Engineer: The target is phosphoglycolate phosphatase from an unclassified Bacillus, possibly just one domain of it, and the binder is a 63-residue minibinder.

Target sequence: MNFLWDFDGTIFDTYPSYTKLFREVTGNRIPEEEVRSQLKVSFGHAFSYFKLTEEESARMRREVRLIGVDAFKLFPGIEEVLKMADTNVIMTHKEKEDVQKVLEHHGLYHYFTEIVGQEDGFPRKPDPQAYRYLHDKYRIDLAIGDRALDLEPARILGIRTLSFQNRNSDADYYLDDYRDFEKKVWPLLEK

Starting binder: QSPREREYAELAEYVLERAEAEGLSSYFEDYSEASLMIFAKILLREGRPPNPASFIAYFEDPR

Folding the sequences together gives this model.
């Protein structure tokens, strides 16, 4: 079984750290829950929704890369899922080097065969080109993400999808806790 | 082409026409028709308004 992963909100619970930074950039005048819910739609959506100035937006984009690698927490049970796959790959718009640093800090880098990041020059999600590249190379059996934007490119290619902590996405499987993956999802993947 | 795919294509075309009328065409230059149809599907599923601002919000996502 070969898995394709998004990074943010999927492998790592990054949104608490993003929410904290966003609030700091905007003067801590917006409630945490409001910020988190809009950031989970997209960063660009949150910038527009809260009418961030150009300076605030630029500061957010710059400082998100400065968040310490120890600030991002793993979702419980993620390592056990990574061990079940023959191949794990990542598709993200983050810098590949930033993803690698976080994975190395948490001892997980060796689980991943390839990371497609911003440097690789693929069109942004939801364009399927990066997913097609990884699928052609590795024969992906399951794509895992927390947003429709992460899953729809895979669905177009006929790749089965798992929506993590998101009941609103169109997906084949839904999971809120990776500790339930082996019992609830794995038996359904067999063909 | 399924009825659902035609709906997404028509919505994407509508949004592009509005973007042109509103002087926003430059935001859409680098996106294929396939990408815009996917955006249309996502917007409809999320119950978000199908207008240029809604699409542009996805274009500026840094993740």
């Amino acid at each position: 079984m070969n898995f394709l992963w998004d990074f943010d909100g999927t492998i790592f619970d990054t949104y608490p750290s993003y929410t904290k930074l966003f609030r700091e950039v905007t003067g801590n005048r917006i409630p945490e829950e409001e910020v988190r819910s809009q950031l989970k739609v997209s960063f660009g959506h949150a910038f527009s929704y809260f009418k961030l100035t150009e300076e605030e937006s630029a500061r957010m984009r710059r400082e998100v890369r400065l968040i310490g690698v120890d600030a991002f927490k793993l979702f419980p049970g993620i390592e056990e899922v990574l061990k079940m796959a023959d191949t794990n790959v990542i598709m993200t718009h983050k810098e590949k080097e930033d993803v690698q640093k976080v994975l190395e800090h948490h001892g997980l880098y060796h689980y991943f065969t390839e990371i497609v990041g911003q440097e690789d020059g693929f069109p942004r999600k939801p364009d399927p080109q990066a997913y097609r590249y990884l699928h052609d190379k590795y024969r992906i059996d399951l794509a895992i993400g927390d947003r429709a934007l992460d899953l729809e490119p895979a669905r177009i290619l006929g790749i089965r999808t798992l929506s993590f902590q998101n009941r609103n996405s169109d997906a084949d499987y839904y999971l809120d806790d990776y500790r339930d993956f082996e019992k609830k999802v794995w038996p359904l993947l067999e063909k | 082409q399924s009825p659902r795919e035609r709906e997404y294509a028509e919505l994407a075309e509508y949004v592009l026409e509005r973007a042109e009328a509103e002087g926003l065409s430059s935001y859409f230059e680098d996106y294929s028709e396939a990408s815009l149809m996917i955006f249309a599907k996502i917007l409809l599923r999320e119950g978000r308004p199908p207008n240029p601002a809604s699409f542009i919000a996805y274009f500026e996502d840094p993740r």

Every structure and binding effect discussed here is computed; none has been measured. The first mutation is Pro62 to Leu, in the binder's C-terminal loop. How does it fare?

Analyst: It is predicted to bind about as well as the parent, so the parent stays. Pro62 rests against the target's Phe43. Leu62 keeps that contact and adds target Met60, Arg61 and Val64, while the neighboring binder Asp61 loses its contact with target Ser42. The extra greasy contact may simply be offset by that loss.

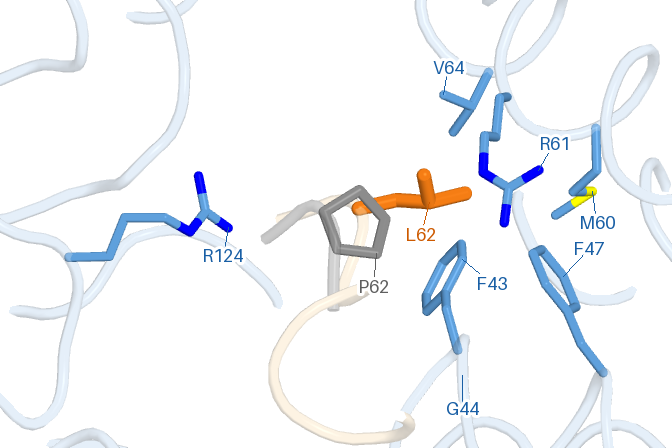
Close-up of Pro62 to Leu, with the old side chain in gray, the new one in orange, and target residues including Phe43, Met60, Arg61 and Val64 in blue. The close-ups each come from a single predicted structure, whose polar contacts are dashed; the text counts only contacts that most of the models share.

Engineer: Next come four mutations together: Ile42 to Pro in the third helix, Arg48 to Ala in the loop after it, Glu60 to Arg in the fourth helix, and Arg63 to Gln at the C-terminus.

Analyst: This variant comes out far behind in the prediction, and the parent is kept. In the parent, Ile42 lies against target Ala148, Leu149 and Glu152, Arg48 hydrogen-bonds to His45, and Arg63 forms salt bridges with Asp6, Asp146 and Asp150. The variant has no reliably modelled placement, so its new contacts can't be read. Proline tends to disrupt helices, which makes it a suspect, but four changes at once leave the cause open.

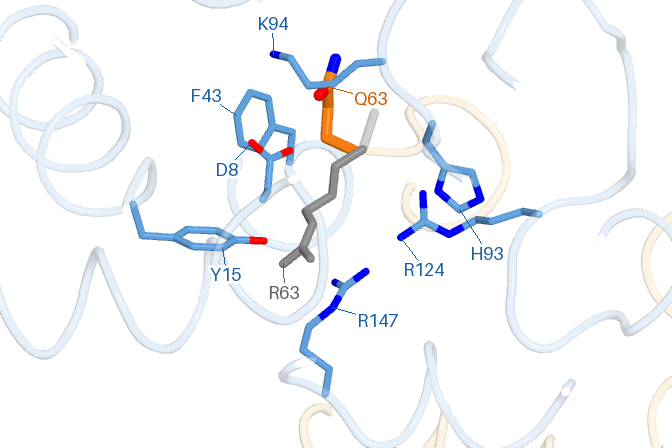
Close-up of Arg63 to Gln in the four-mutation variant, with target residues including Asp8, Tyr15, Phe43 and Arg147.

Engineer: Back to position 62, this time Pro62 to Tyr.

Analyst: The prediction puts it level with the parent, which stays. The contact with target Phe43 goes, and Tyr62 only grazes Arg61, His93, Lys94 and Arg124. With Leu also neutral here, this loop position seems tolerant of side-chain size.

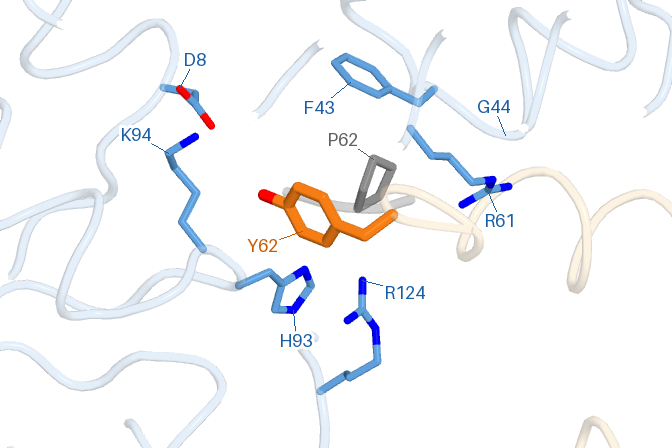
Close-up of Pro62 to Tyr, with target residues including Phe43, Arg61, His93, Lys94 and Arg124.

Engineer: And Arg63 to Gln on its own?

Analyst: In silico it neither outperforms nor underperforms the parent, so nothing is carried forward. That is surprising from the contacts: Arg63's salt bridges with target Asp6, Asp146 and Asp150 disappear, and Gln63 touches only Asp8 and Phe43. One possible offset is that Arg63 also sits near the target's Arg147, a like charge that Gln does not repel. Alone, then, this mutation does not reproduce the four-mutation variant's poor result.

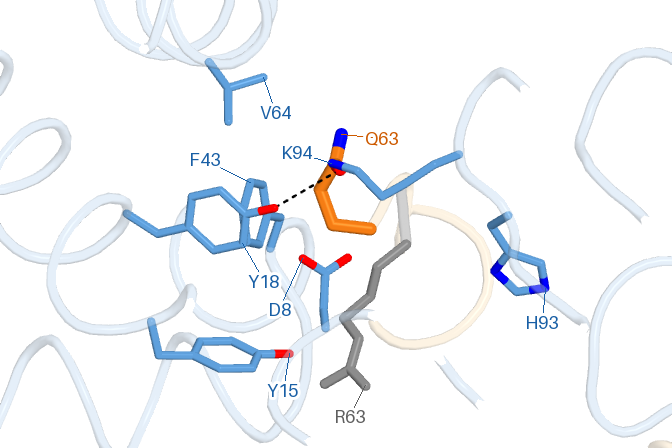
Close-up of Arg63 to Gln as a single mutation, with target residues including Asp8, Tyr15 and Phe43.

Engineer: Now Phe39 to Leu, in the third helix.

Analyst: It comes out ahead in the prediction, and Leu39 joins the parent. Phe39 touches target Pro126 and Leu149; Leu39 keeps only Pro126. Elsewhere, binder Ser35 now meets Pro126, Glu60 forms a salt bridge with target Arg61, and the backbone of Arg63 hydrogen-bonds to His93. The smaller side chain may allow a better overall fit, since its own contacts don't explain the gain.

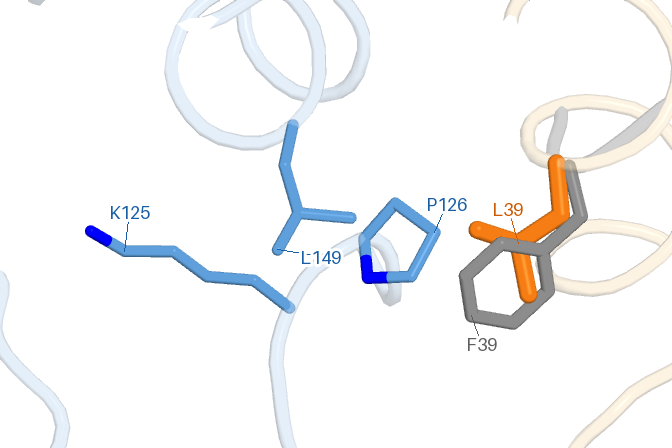
Close-up of Phe39 to Leu, with target residues Lys125, Pro126 and Leu149.

Engineer: The next variant combines Asp30 to Arg in a loop, Ser35 to Thr in the third helix, Arg48 to Val in the following loop, and Ser54 to Thr in the fourth helix.

Analyst: This one outperforms the parent in silico, and all four mutations are carried forward. Arg30 reaches target Pro123, where Asp30 had no lasting contact. Thr35 keeps Ser35's hydrogen bond to Asp127 and its contact with Pro126. Val48 rests on His45, and Thr54, like Ser54, has no steady contact. The binder also shifts its placement, bringing Ile42 onto Pro126 and Arg45 into a salt bridge with Asp170. The credit can't be divided among the four.

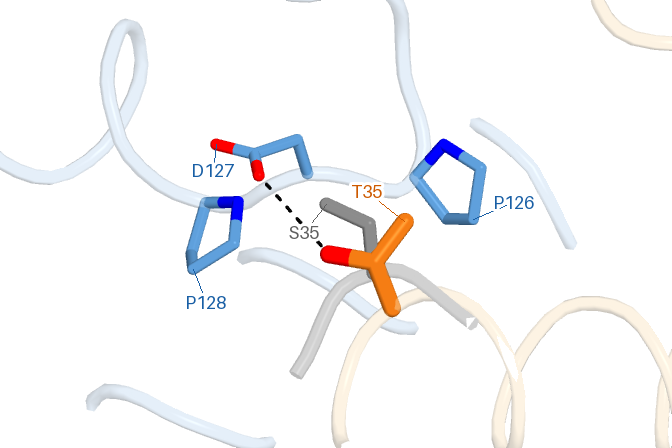
Close-up of Ser35 to Thr, with target residues Pro126, Asp127 and Pro128.

Engineer: With those in place, what does Tyr31 to His do, in the loop before the third helix?

Analyst: It makes no real difference to predicted binding, and the parent remains. Tyr31 makes only light contact with target Arg124, and His31 makes none that lasts. There was probably little to lose at this position.

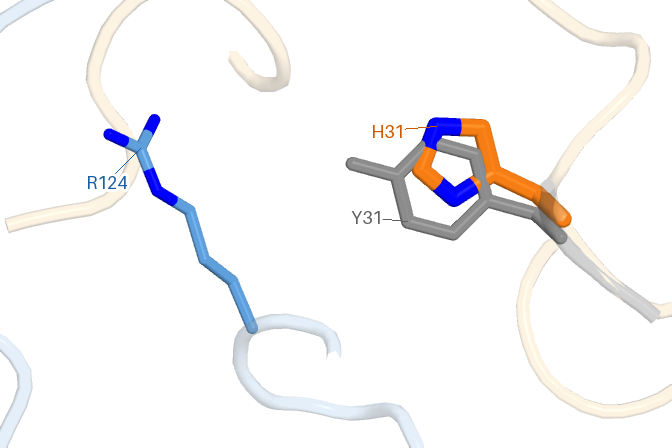
Close-up of Tyr31 to His, with target residue Arg124.

Engineer: Glu60 to Asp, near the end of the fourth helix?

Analyst: The two come out even in the prediction, so Glu60 stays. In the parent its backbone hydrogen-bonds to target Arg124. Asp60 instead contacts Gly44, partly through a backbone hydrogen bond, and forms a salt bridge with Arg61. Keeping the negative charge near these arginines may be why the shorter acid is tolerated.

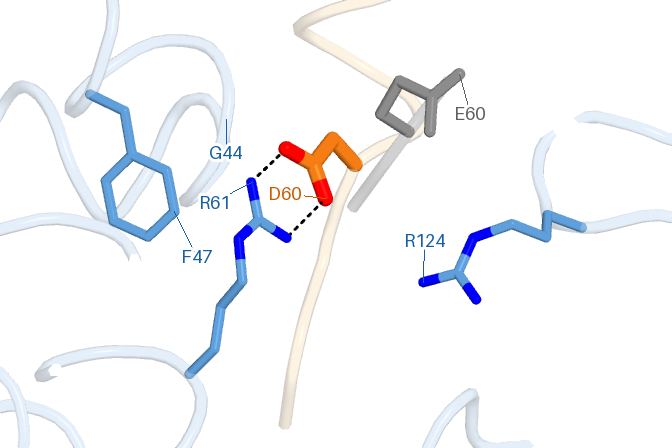
Close-up of Glu60 to Asp, with target residues Gly44, Phe47, Arg61 and Arg124.

Engineer: Then Thr35 to Tyr, a much larger side chain in the third helix.

Analyst: Predicted binding is again about the same, and Thr35 stays. Tyr35 still lies against target Pro126 and Asp127 but gives up the hydrogen bond to Asp127. The ring's added surface may compensate for the lost polar contact.

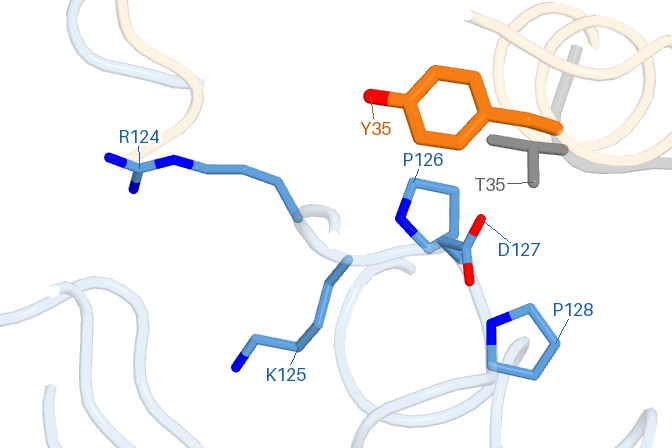
Close-up of Thr35 to Tyr, with target residues including Pro126 and Asp127.

Engineer: Lys41 to Glu reverses a charge in the third helix. What happens?

Analyst: It is predicted to bind far worse, and Lys41 is retained. Lys41 forms salt bridges with target Glu152 and Asp170. Glu41 faces the same two acids with a matching negative charge, so attraction likely turns to repulsion.

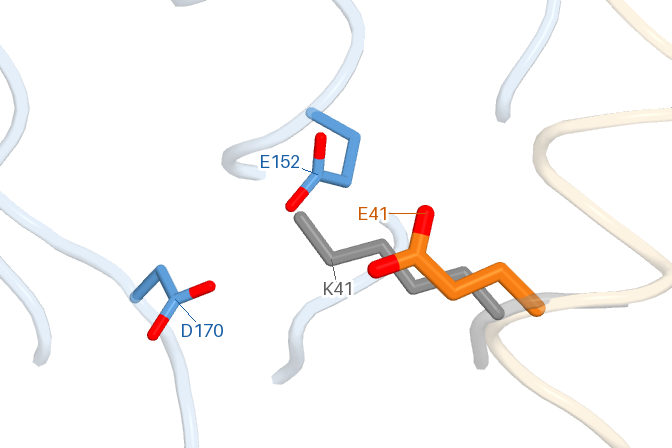
Close-up of Lys41 to Glu, with target residues Glu152 and Asp170.

Engineer: Ser32 to Tyr, in the loop leading into that helix?

Analyst: No meaningful change is predicted, so the parent holds. Ser32 has no steady target contact in this parent, and Tyr32 only skims Asp127 and Gln129. The larger side chain appears to find little to grip.

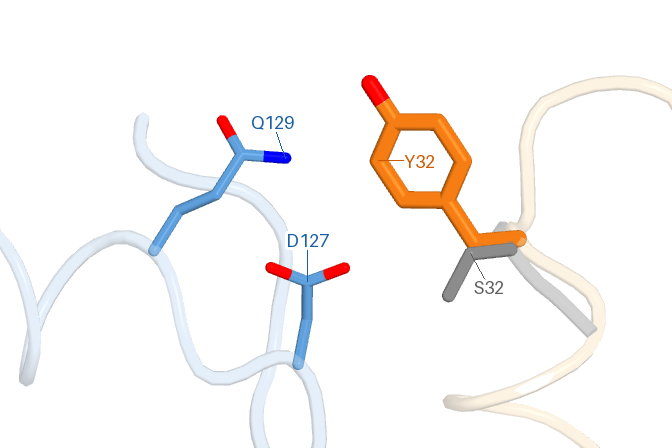
Close-up of Ser32 to Tyr, with target residues Asp127 and Gln129.

Engineer: Now Asp61 to His, in the C-terminal loop.

Analyst: The variant underperforms the parent in silico, and Asp61 stays. Binder Asp61 forms a salt bridge with target Arg61, while its backbone hydrogen-bonds to Ser42, Phe43 and Gly44. His61 touches Phe43, Gly44, Phe47 and Arg61 but loses those bonds. Giving up a negative charge beside an arginine is a likely cost.

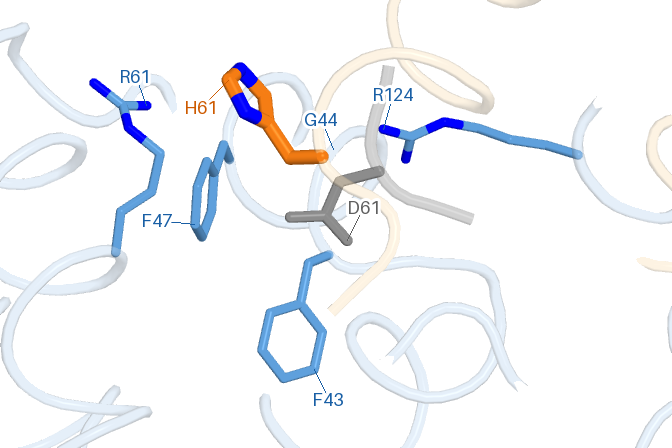
Close-up of Asp61 to His, with target residues including Phe43, Gly44, Phe47 and Arg61.

Engineer: Glu60 again, this time to Leu.

Analyst: It falls far behind in the prediction, and Glu60 is kept. Leu60 loses the backbone hydrogen bond to target Arg124 and makes no steady contact of its own. Asp was tolerated here, so the loss of negative charge near the target's arginines is a reasonable suspect.

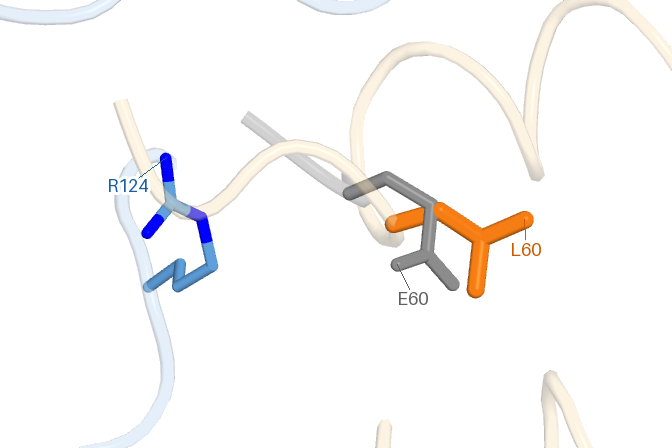
Close-up of Glu60 to Leu, with target residue Arg124.

Engineer: Four together again: Arg30 to Gln in the loop, Leu39 to Met and Glu46 to Arg in the third helix, and Asp61 to Glu in the C-terminal loop.

Analyst: Predicted binding is far worse, and none of the four is adopted. Gln30 loses Arg30's contact with target Pro123, Met39 sits more firmly on Pro126, and Arg46 only brushes Val41 and Asn168. Glu61 trades the salt bridge with Arg61 for one with Arg147. Val48 also comes away from His45. The combination doesn't show which change does the damage.

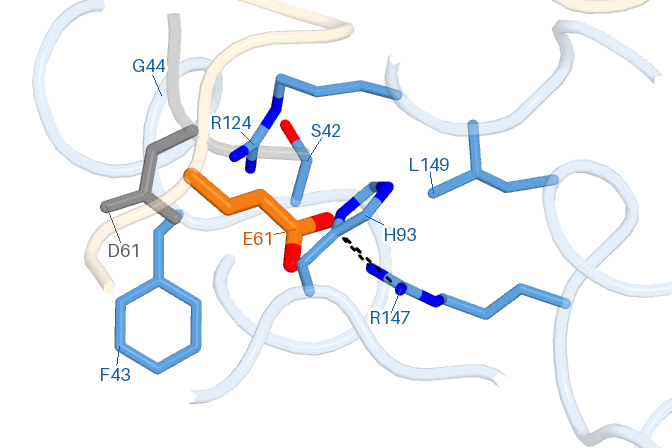
Close-up of Asp61 to Glu in this combination, with target residues including Ser42, Phe43, Arg124 and Arg147.

Engineer: A related set keeps Leu39 to Met and Asp61 to Glu, but pairs them with Arg45 to Tyr and Glu46 to Asp, both in the third helix.

Analyst: This variant matches the parent in the prediction, which therefore stands. Tyr45 replaces a salt bridge to target Asp170 with contacts to Asn168, Ser169 and Asp170. Asp46 stays on Val41, Met39 on Pro126, and Glu61 keeps the salt bridge with Arg61. So Met39 and Glu61 are not ruinous in every setting, though their separate effects remain unknown.

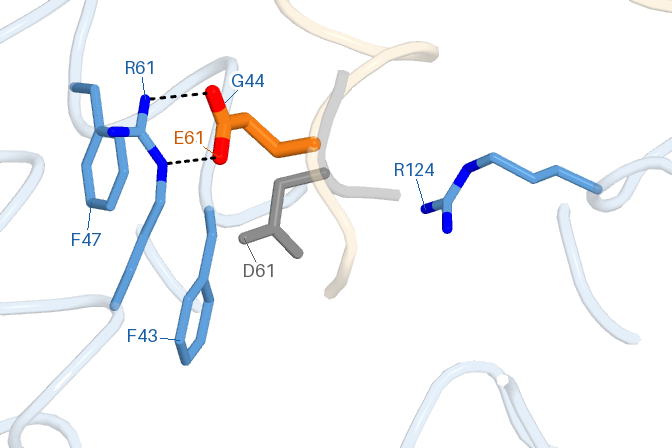
Close-up of Asp61 to Glu in the second combination, with target residues including Phe43, Gly44, Phe47 and Arg61.

Engineer: Next, Ile42 to Leu and Glu46 to Val in the third helix, with Ala57 to Ser and Phe59 to His in the fourth.

Analyst: Together they are predicted to bind worse, so all four are dropped. Leu42 touches target Ala148 and Leu149 but not Pro126, which Ile42 reaches. Val46 stays on Val41, Ser57 gains a backbone hydrogen bond with His45, and His59 contacts Arg124 and Lys125. Val48 loses His45. No single mutation can be blamed.

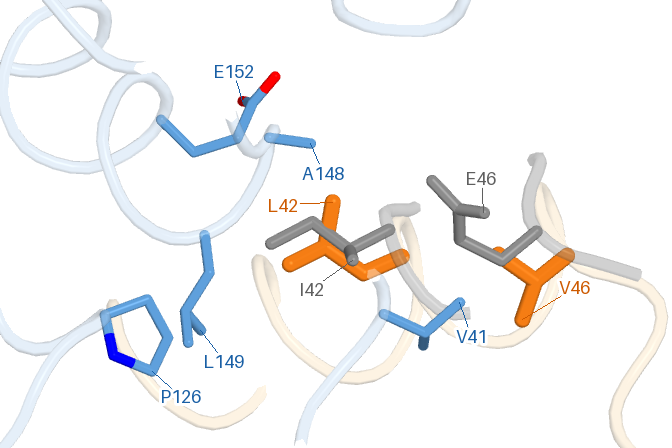
Close-up of Ile42 to Leu and Glu46 to Val, with target residues including Val41, Pro126, Ala148 and Leu149.

Engineer: And Ala57 to Asp alone, in the fourth helix?

Analyst: It comes out ahead in the prediction, and Asp57 enters the parent. Ala57 makes slight contact with target Ser42, Gly44, His45 and Ser48; Asp57 settles on Gly44. Elsewhere, Phe59 gains Arg124 and Lys125, and Tyr31 gains Arg124, while Arg30 and Glu46 lose contacts. The new aromatic contacts with basic residues may help, but they don't fully account for the gain.

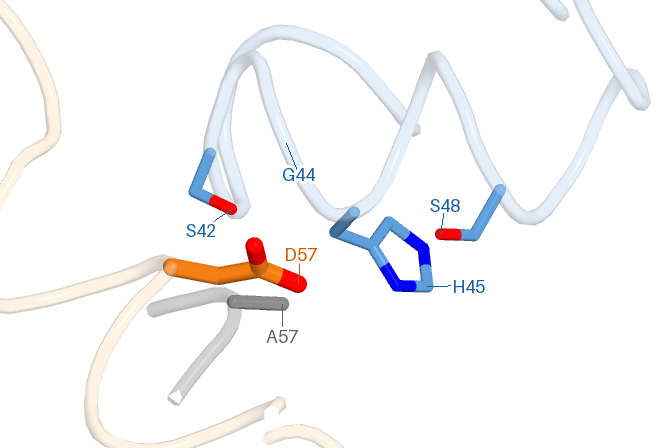
Close-up of Ala57 to Asp, with target residues Ser42, Gly44, His45 and Ser48.

Engineer: Which design is best overall?

Analyst: The last parent, carrying Arg30, Thr35, Leu39, Val48, Thr54 and Asp57. It is predicted to bind far better than the starting design.

Final binder: QSPREREYAELAEYVLERAEAEGLSSYFERYSEATLMILAKILLREGVPPNPATFIDYFEDPR

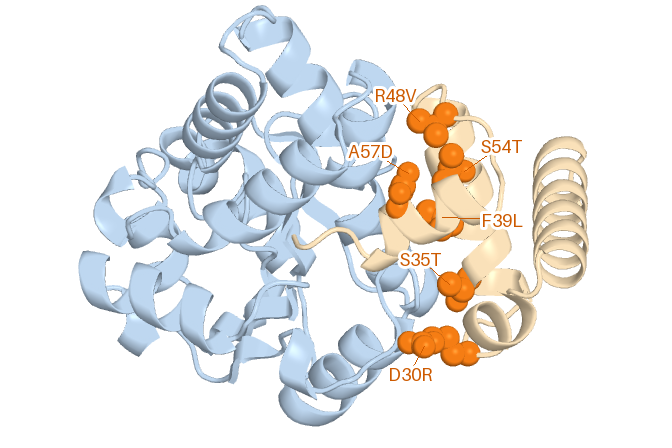
The whole final complex, with the target in pale blue, the binder in pale orange, and the side chains that differ from the start as orange spheres.

Engineer: What does this target want from a binder?

Analyst: The predictions favor a third helix that pairs greasy and basic side chains. Ile38, Leu39 and Ile42 cover the target's Pro126, with Ile42 also reaching Ala148 and Leu149. Leu39 is favored over Phe. Lys41 should stay basic opposite Glu152 and Asp170, because an acid there is heavily penalized. Arg45 also pairs with Asp170, although Tyr was tolerated within one combination.

Near the C-terminus, the target's Arg61, Arg124 and Arg147 favor acids. At position 60, Glu and Asp are comparable, while Leu is far worse. At 61, Asp is favored over His; Glu appeared only in combinations, with mixed results. Asp57 is favored over Ala, for reasons the contacts leave partly open.

Positions 31, 32, 35, 62 and 63 tolerated the single changes tried, so they look like weaker levers. Avoid putting acids against the target's acidic patch or removing acids near its arginines, and be wary of proline within the third helix, where the evidence is tangled with other changes.